Antibody Fv edits against a Bacteroidota response regulator receiver domain

The starting design is an antibody Fv that sits mainly on loops of its target, a response regulator receiver domain-containing protein from Bacteroidota. All structures here are predicted, and every binding outcome is computed from them rather than measured.

Target: MKKVLIIDDERDLCVLLKAYLVPLQYEVHLAYTLKDGIQKLEGISPDIIFLDNNLPDGLGWDKVEYIRTNFPKSAINLMSAYRGFPQELDNISSVKFLEKPISLGSLKNFL

Starting design: VH: QVQLQESGPGLVKPSQTLSLTCSFSGFSISSSRMDYGWIRQPSGKGLEWLAYISYQDNPDYNPSLKSRLTISKDTSKNQVSLKITSVTAADTAVYFCARVSNGYFDYWGQGTLVTVSS VL: DIQMTQSTSSLSASVGDRVTITCRASQRISRNVAWYQQKPGKAVKLLIYYADRLQSGVPSRFSGSGSGTDYTLTISSLQQEDFATYFCQQHGVNTTTFGQGTKLEIK

Folding the sequences together gives this model.
Amino acid sequence: MKKVLIIDDERDLCVLLKAYLVPLQYEVHLAYTLKDGIQKLEGISPDIIFLDNNLPDGLGWDKVEYIRTNFPKSAINLMSAYRGFPQELDNISSVKFLEKPISLGSLKNFL
Amino acid sequence: QVQLQESGPGLVKPSQTLSLTCSFSGFSISSSRMDYGWIRQPSGKGLEWLAYISYQDNPDYNPSLKSRLTISKDTSKNQVSLKITSVTAADTAVYFCARVSNGYFDYWGQGTLVTVSS
Amino acid sequence: DIQMTQSTSSLSASVGDRVTITCRASQRISRNVAWYQQKPGKAVKLLIYYADRLQSGVPSRFSGSGSGTDYTLTISSLQQEDFATYFCQQHGVNTTTFGQGTKLEIK
């Protein structure tokens, strides 16, 4: 069973994504802060990560290089309500980008 | 090096449609996940955001101007365009295009002056 | 919508001075604030993003700070090329607003 970690402070969105993914046979873990997200990342070693940027305790996308280096088998999907991919990450083609609002129909392209 | 260059008509008569083009060099808009925007500045005044277009071709507009604006991309020409219908003297400004990264305008063109006058 | 106010429209200073330019949001915002430099006849240049992060290629004499409603741009030792107009920007979901600008003039 593939493990999914969702790091996003929007609780209703996290619950919606979990409700969509669990019937599809994913083991879903939620984190609402960057600190909790990194702790769960280190404990779970997820197959798929959904990572929002604007978190209560910092910028989630600052952790992309850490995740790539230490969890190279994890697929990273960046989420944002804000326009445009971060220029600091532009040279990293393997990271996918998902602008909010998220369509559940399009979510299959990130799994 | 990313470079942007605006192109416009210079002079437009009232009630006509203003058409602007932004050309990119050193950067391909077809392979990028960046967004693009237009900003204008009337003489001696501040900056006014006009529109965004996403890498997936989804536009957003300044609500005060939305009914008159159309933003588009042409990836084959490596260009982004803006149209403003029914122009008046209030549309006289320097027009800038810019690349959008995480909500910020990280590269701008030099601007093109458009004057609306009879 | 969120308004960004730069209460100082014009500021005179000398080369070598420490200069601070202030921008105030109409309500508390996240730190999604940027600072831009505009010189006559030149493309606008991004200086600072996310309130305090220096854009690549921008001299280290530029710095940003702030949280909540109050944000500042500081130039630690003003150079001849720094005489320009400075704008703050706040971005939200699908919209963006700029401050009115502060023109920095040679004294």

Numbering is sequential along each chain, and binder residues are marked heavy or light. Heavy D35 and D60 form salt bridges with target R83, while heavy S101, N102 and G103 in CDR-H3 hydrogen-bond to the backbone of the target's R83–Q87 stretch. Heavy R33 and M34 rest against target F85. The light chain meets target L59, D62, Y82, Q87 and E88. Each round edits the parent, meaning the best design so far.

In round 1, heavy R33Y/light Y49R is predicted to destabilize the complex greatly. In the parent, heavy R33 hydrogen-bonds to the backbone of target I92 and V95, and light Y49 to target E88. The variant cannot be placed reliably, and the damage cannot be assigned to either edit.

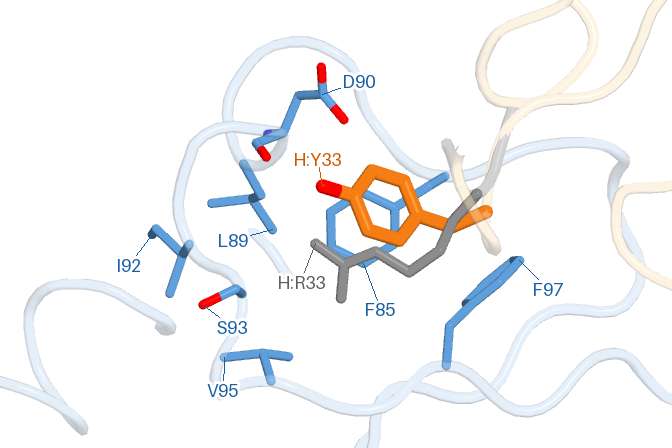
Heavy R33Y is overlaid on the parent's pose near target F85, I92 and V95, with the old side chain gray, the new one orange and target residues blue. Each close-up shows one of several predicted models, with close polar atoms joined by dashes; the description keeps to bonds found in a majority of the models.

Round 2, heavy D106K/light Y49W, gives a poorer predicted binder. It reverses a charge beside target Q87 and removes the tyrosine that bonds to target E88. Either could matter, but the modelled pose is too uncertain to tell.

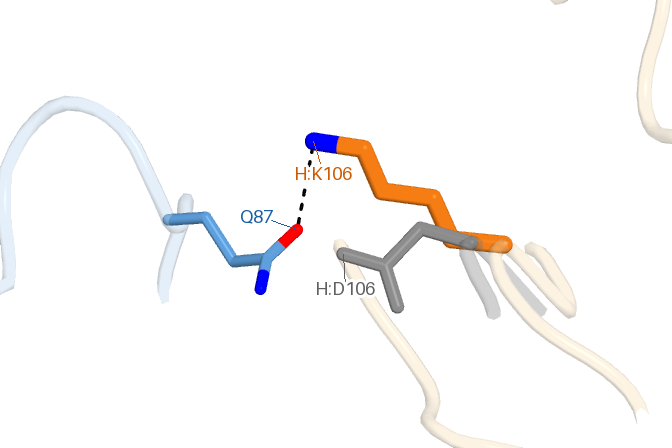
Heavy D106K is shown beside target Q87.

Heavy D35Q, in round 3, is predicted to destabilize the complex. The aspartate pairs with target R83 and bonds to the target G84 backbone, though it also lies near the like charge of target E99. No dependable pose emerges for neutral glutamine, but losing the salt bridge plausibly outweighs any relief from repulsion.

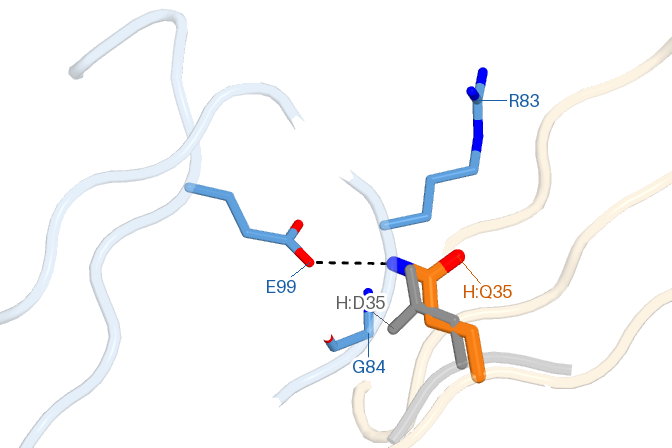
Heavy D35Q appears with target R83, G84 and E99.

Round 4 tries heavy S54G/light N94I, and predicted binding is essentially unchanged. Both original residues only graze target R83, with the serine also brushing target E99. Glycine stays marginal and isoleucine finds no lasting contact, suggesting peripheral positions. The starting design remains the parent.

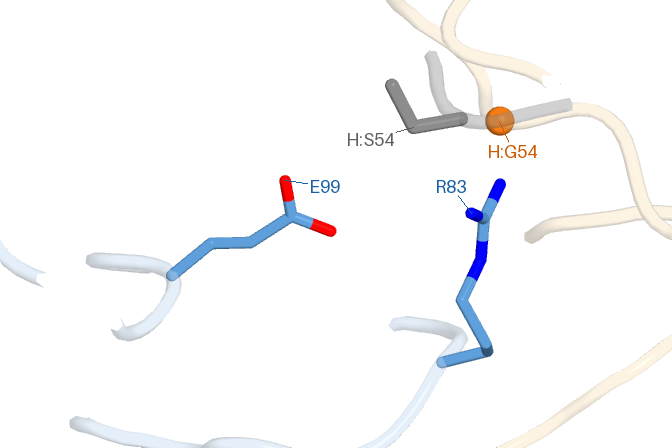
Heavy S54G is drawn near target R83 and E99.

With light N32H/H91V, round 5 yields a better predicted binder. Light N32 scarcely reaches target Y82, whereas histidine packs against it, and valine at light 91 keeps that position's contact with the same ring. A snugger fit around the tyrosine may explain the gain, though neither edit is tested alone. Both carry forward.

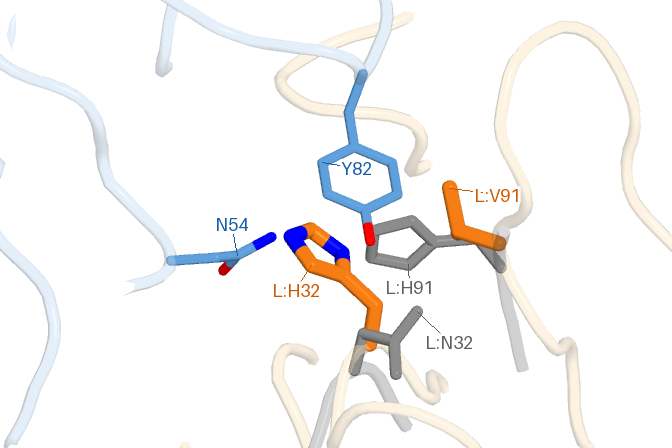
Light N32H/H91V is shown with target N54 and Y82.

In round 6, heavy R33K makes a poorer predicted binder. Lysine retains the contacts with target F85 but loses arginine's hydrogen bonds to the backbone of target D90, I92 and V95. Heavy M34 also leaves target F85. Charge alone seems insufficient here, probably because arginine's broad guanidinium group can reach several carbonyls at once.

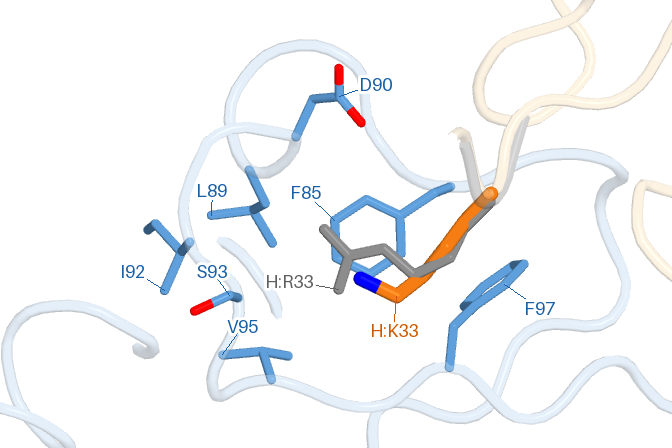
Heavy R33K appears among target F85, D90, I92 and V95.

Round 7 introduces heavy N102M/light V93P, which is predicted to stabilize the complex. Methionine preserves the backbone bonds to target R83 and G84 and the packing against target W61, and adds contact with target P86. Proline loosens the contact valine had with target A81. A flexible nonpolar side chain should suit the tryptophan and proline rings, but the result belongs to the pair, and both edits enter the parent.

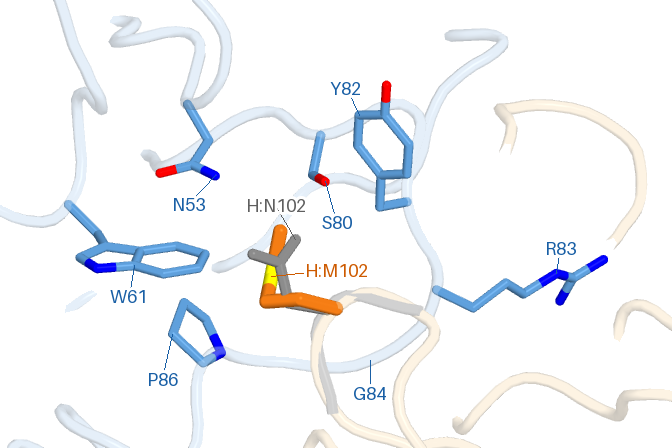
Heavy N102M is drawn with target W61, R83, G84 and P86.

Light R53K/P93Y, in round 8, produces a poorer predicted binder. Arginine bridges to target D62 and E88, while lysine keeps only the D62 bridge and leans on target L59. Light Y49 also loses its packing with target E88. The new tyrosine lies against target A81 and Y82, and light S30 gains a bond to the latter, but these additions may not repay the weaker hold on target E88.

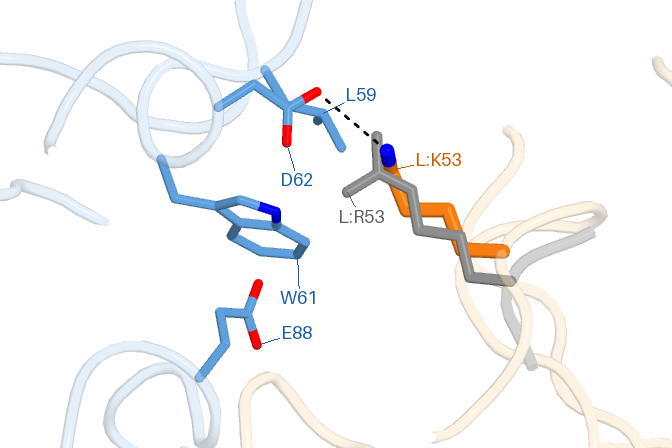
Light R53K is shown near target L59, D62 and E88.

For round 9, light R53W/V91M is predicted to destabilize the complex severely. Tryptophan cannot replace arginine's salt bridges to target D62 and E88, and methionine might crowd target Y82 where valine fits. Without a trustworthy pose, both explanations are conjecture.

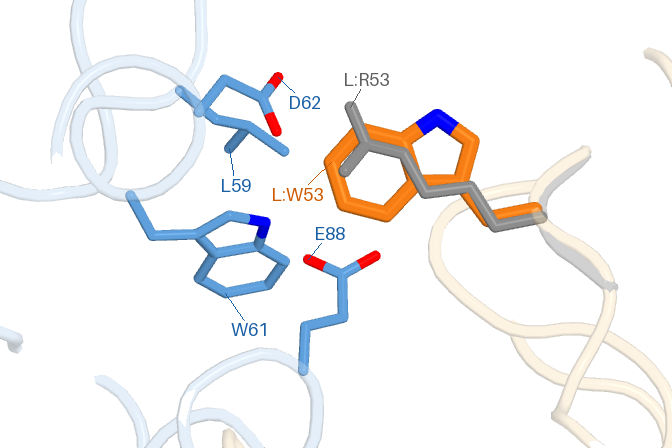
Light R53W is superimposed on the parent's pose beside target L59, W61, D62 and E88.

Round 10, heavy S101I, gives a much poorer predicted binder. Serine hydrogen-bonds to the backbone of target F85 and Q87; isoleucine, with no hydroxyl, simply rests on target P86. Although some contacts form elsewhere, heavy R33 loses target F85 and heavy D35 loses its bridge to target R83. The small polar residue apparently helps seat the whole target loop.

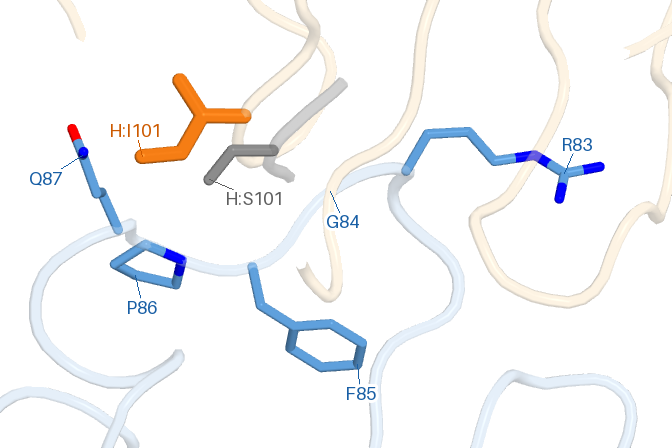
Heavy S101I appears along target residues R83 to Q87.

In round 11, heavy Y104R is predicted to stabilize the complex. Tyrosine has no consistent target contact, whereas arginine lies against target Q87 and forms a salt bridge with target E88. Heavy R33 gains packing with target F97 and light H32 with target W61, while heavy D35 gives up its bond to target G84. Pairing a previously idle position with an acidic side chain likely drives the gain, and the edit is kept.

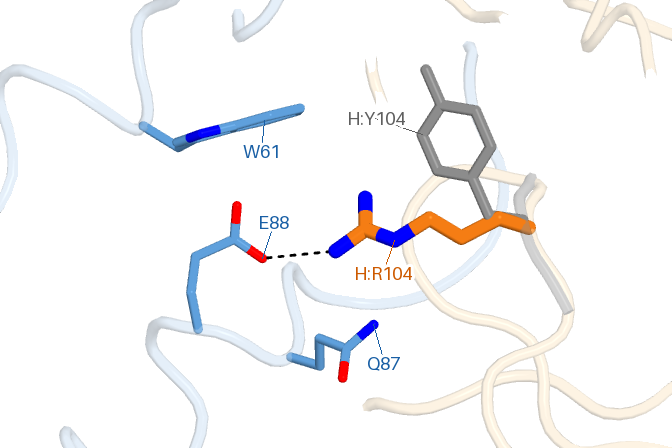
Heavy Y104R is drawn with target W61, Q87 and E88.

Light S30I makes round 12 a far poorer predicted binder. Serine only skims target Y82, and isoleucine just brushes target N54 and Y82, so local contacts do not explain so large an effect. Light Y50 and P93 gain contacts while heavy R33 loses target D90 and F97, which may reflect a shift of the whole Fv.

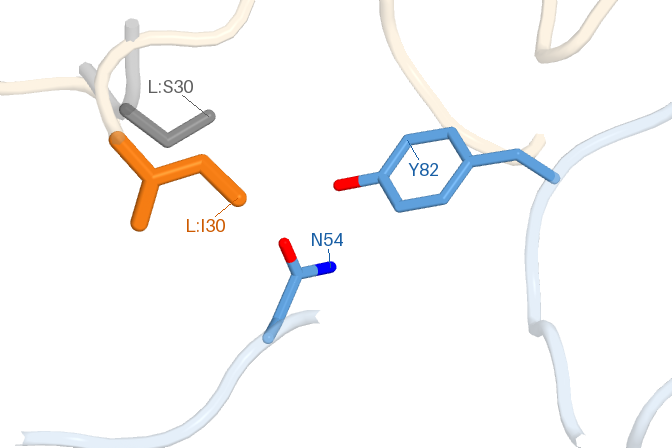
Light S30I is shown beside target N54 and Y82.

Round 13 tests heavy M34F, which is predicted to destabilize the complex. Phenylalanine touches target F85, Q87 and D90 just as methionine does, but neighboring heavy R33 loses its bonds to target D90 and I92. The rigid ring may push that network apart.

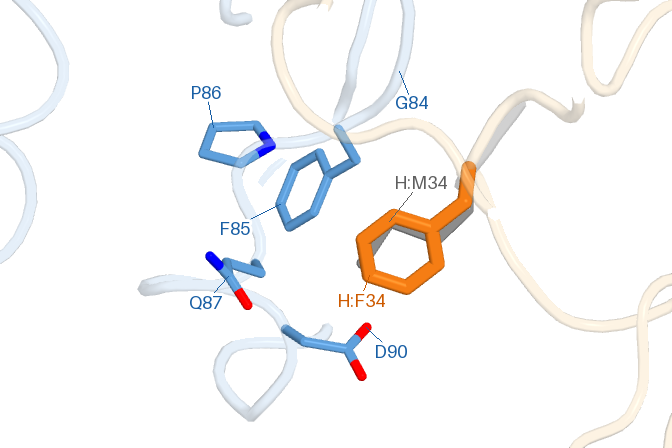
Heavy M34F appears with target F85, Q87 and D90.

At the same position, heavy M34N in round 14 is a poorer predicted binder than the parent. The shorter, polar asparagine retains only a faint touch on target F85. The salt bridge to target D90 passes from heavy R33 to heavy R99, and light H32 loses target W61. Taken with phenylalanine, this suggests the site needs both nonpolar reach and flexibility.

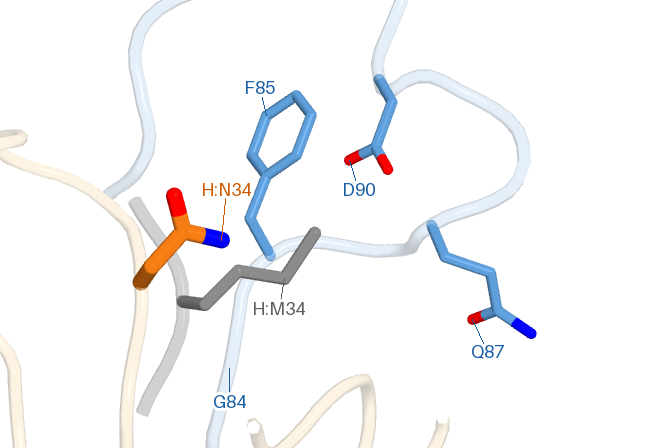
Heavy M34N is drawn near target F85, Q87 and D90.

In round 15, heavy R33D is predicted to destabilize the complex sharply. Aspartate still contacts target D90 and F97, but loses target F85, I92 and V95, and the salt bridge with target D90 becomes a meeting of like charges. Heavy R104 also loses its bridge to target E88. As with lysine, arginine's hydrogen bonds seem hard to replace, and repulsion probably adds to the cost.

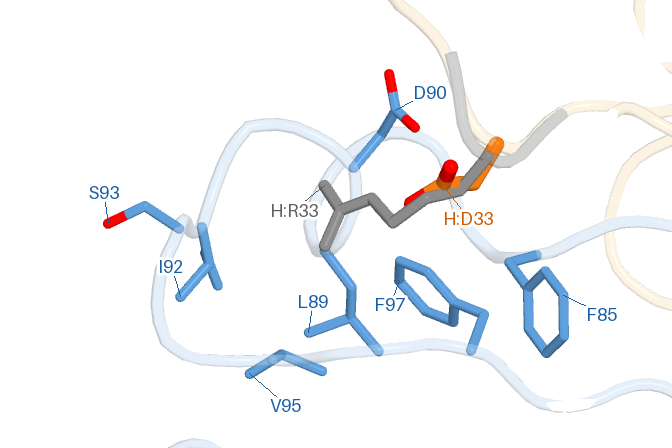
Heavy R33D is shown among target F85, D90, I92, V95 and F97.

The best design is that of round 11, a far better predicted binder than the start, with a confidently modelled interface. It carries heavy N102M/Y104R and light N32H/H91V/V93P.

Final design: VH: QVQLQESGPGLVKPSQTLSLTCSFSGFSISSSRMDYGWIRQPSGKGLEWLAYISYQDNPDYNPSLKSRLTISKDTSKNQVSLKITSVTAADTAVYFCARVSMGRFDYWGQGTLVTVSS VL: DIQMTQSTSSLSASVGDRVTITCRASQRISRHVAWYQQKPGKAVKLLIYYADRLQSGVPSRFSGSGSGTDYTLTISSLQQEDFATYFCQQVGPNTTTFGQGTKLEIK

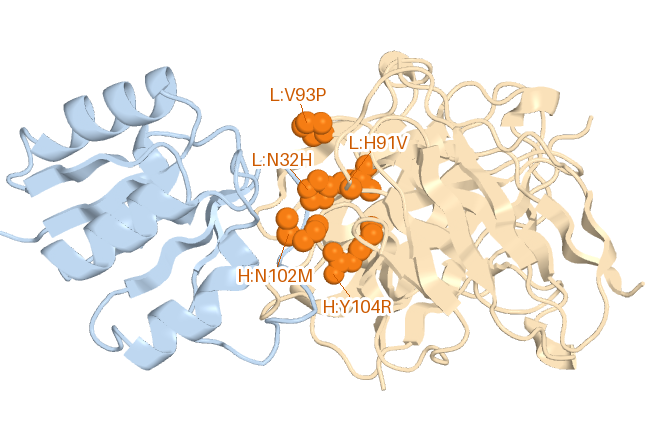
The whole final complex shows the target in pale blue and the binder in pale orange, with side chains that differ from the start as orange spheres.

The predictions favor a binder that grips this target's exposed loop backbone and complements the charges around it. That means arginine at heavy 33 and serine at heavy 101 for hydrogen bonds to the backbone, aspartate at heavy 35 for target R83, arginine at heavy 104 for target E88, and flexible methionine at heavy 34 against target F85. Paired edits give less direct support for methionine at heavy 102 against target W61 and P86, histidine and valine at light 32 and 91 around target Y82, and arginine at light 53 facing target D62.

They disfavor removing these charges, substituting lysine for the arginine at heavy 33, placing a rigid ring or short polar group at heavy 34, and putting isoleucine in place of serine at heavy 101 or light 30. Even an edit at the edge of the interface is best avoided if it loosens the modelled hold of heavy R33.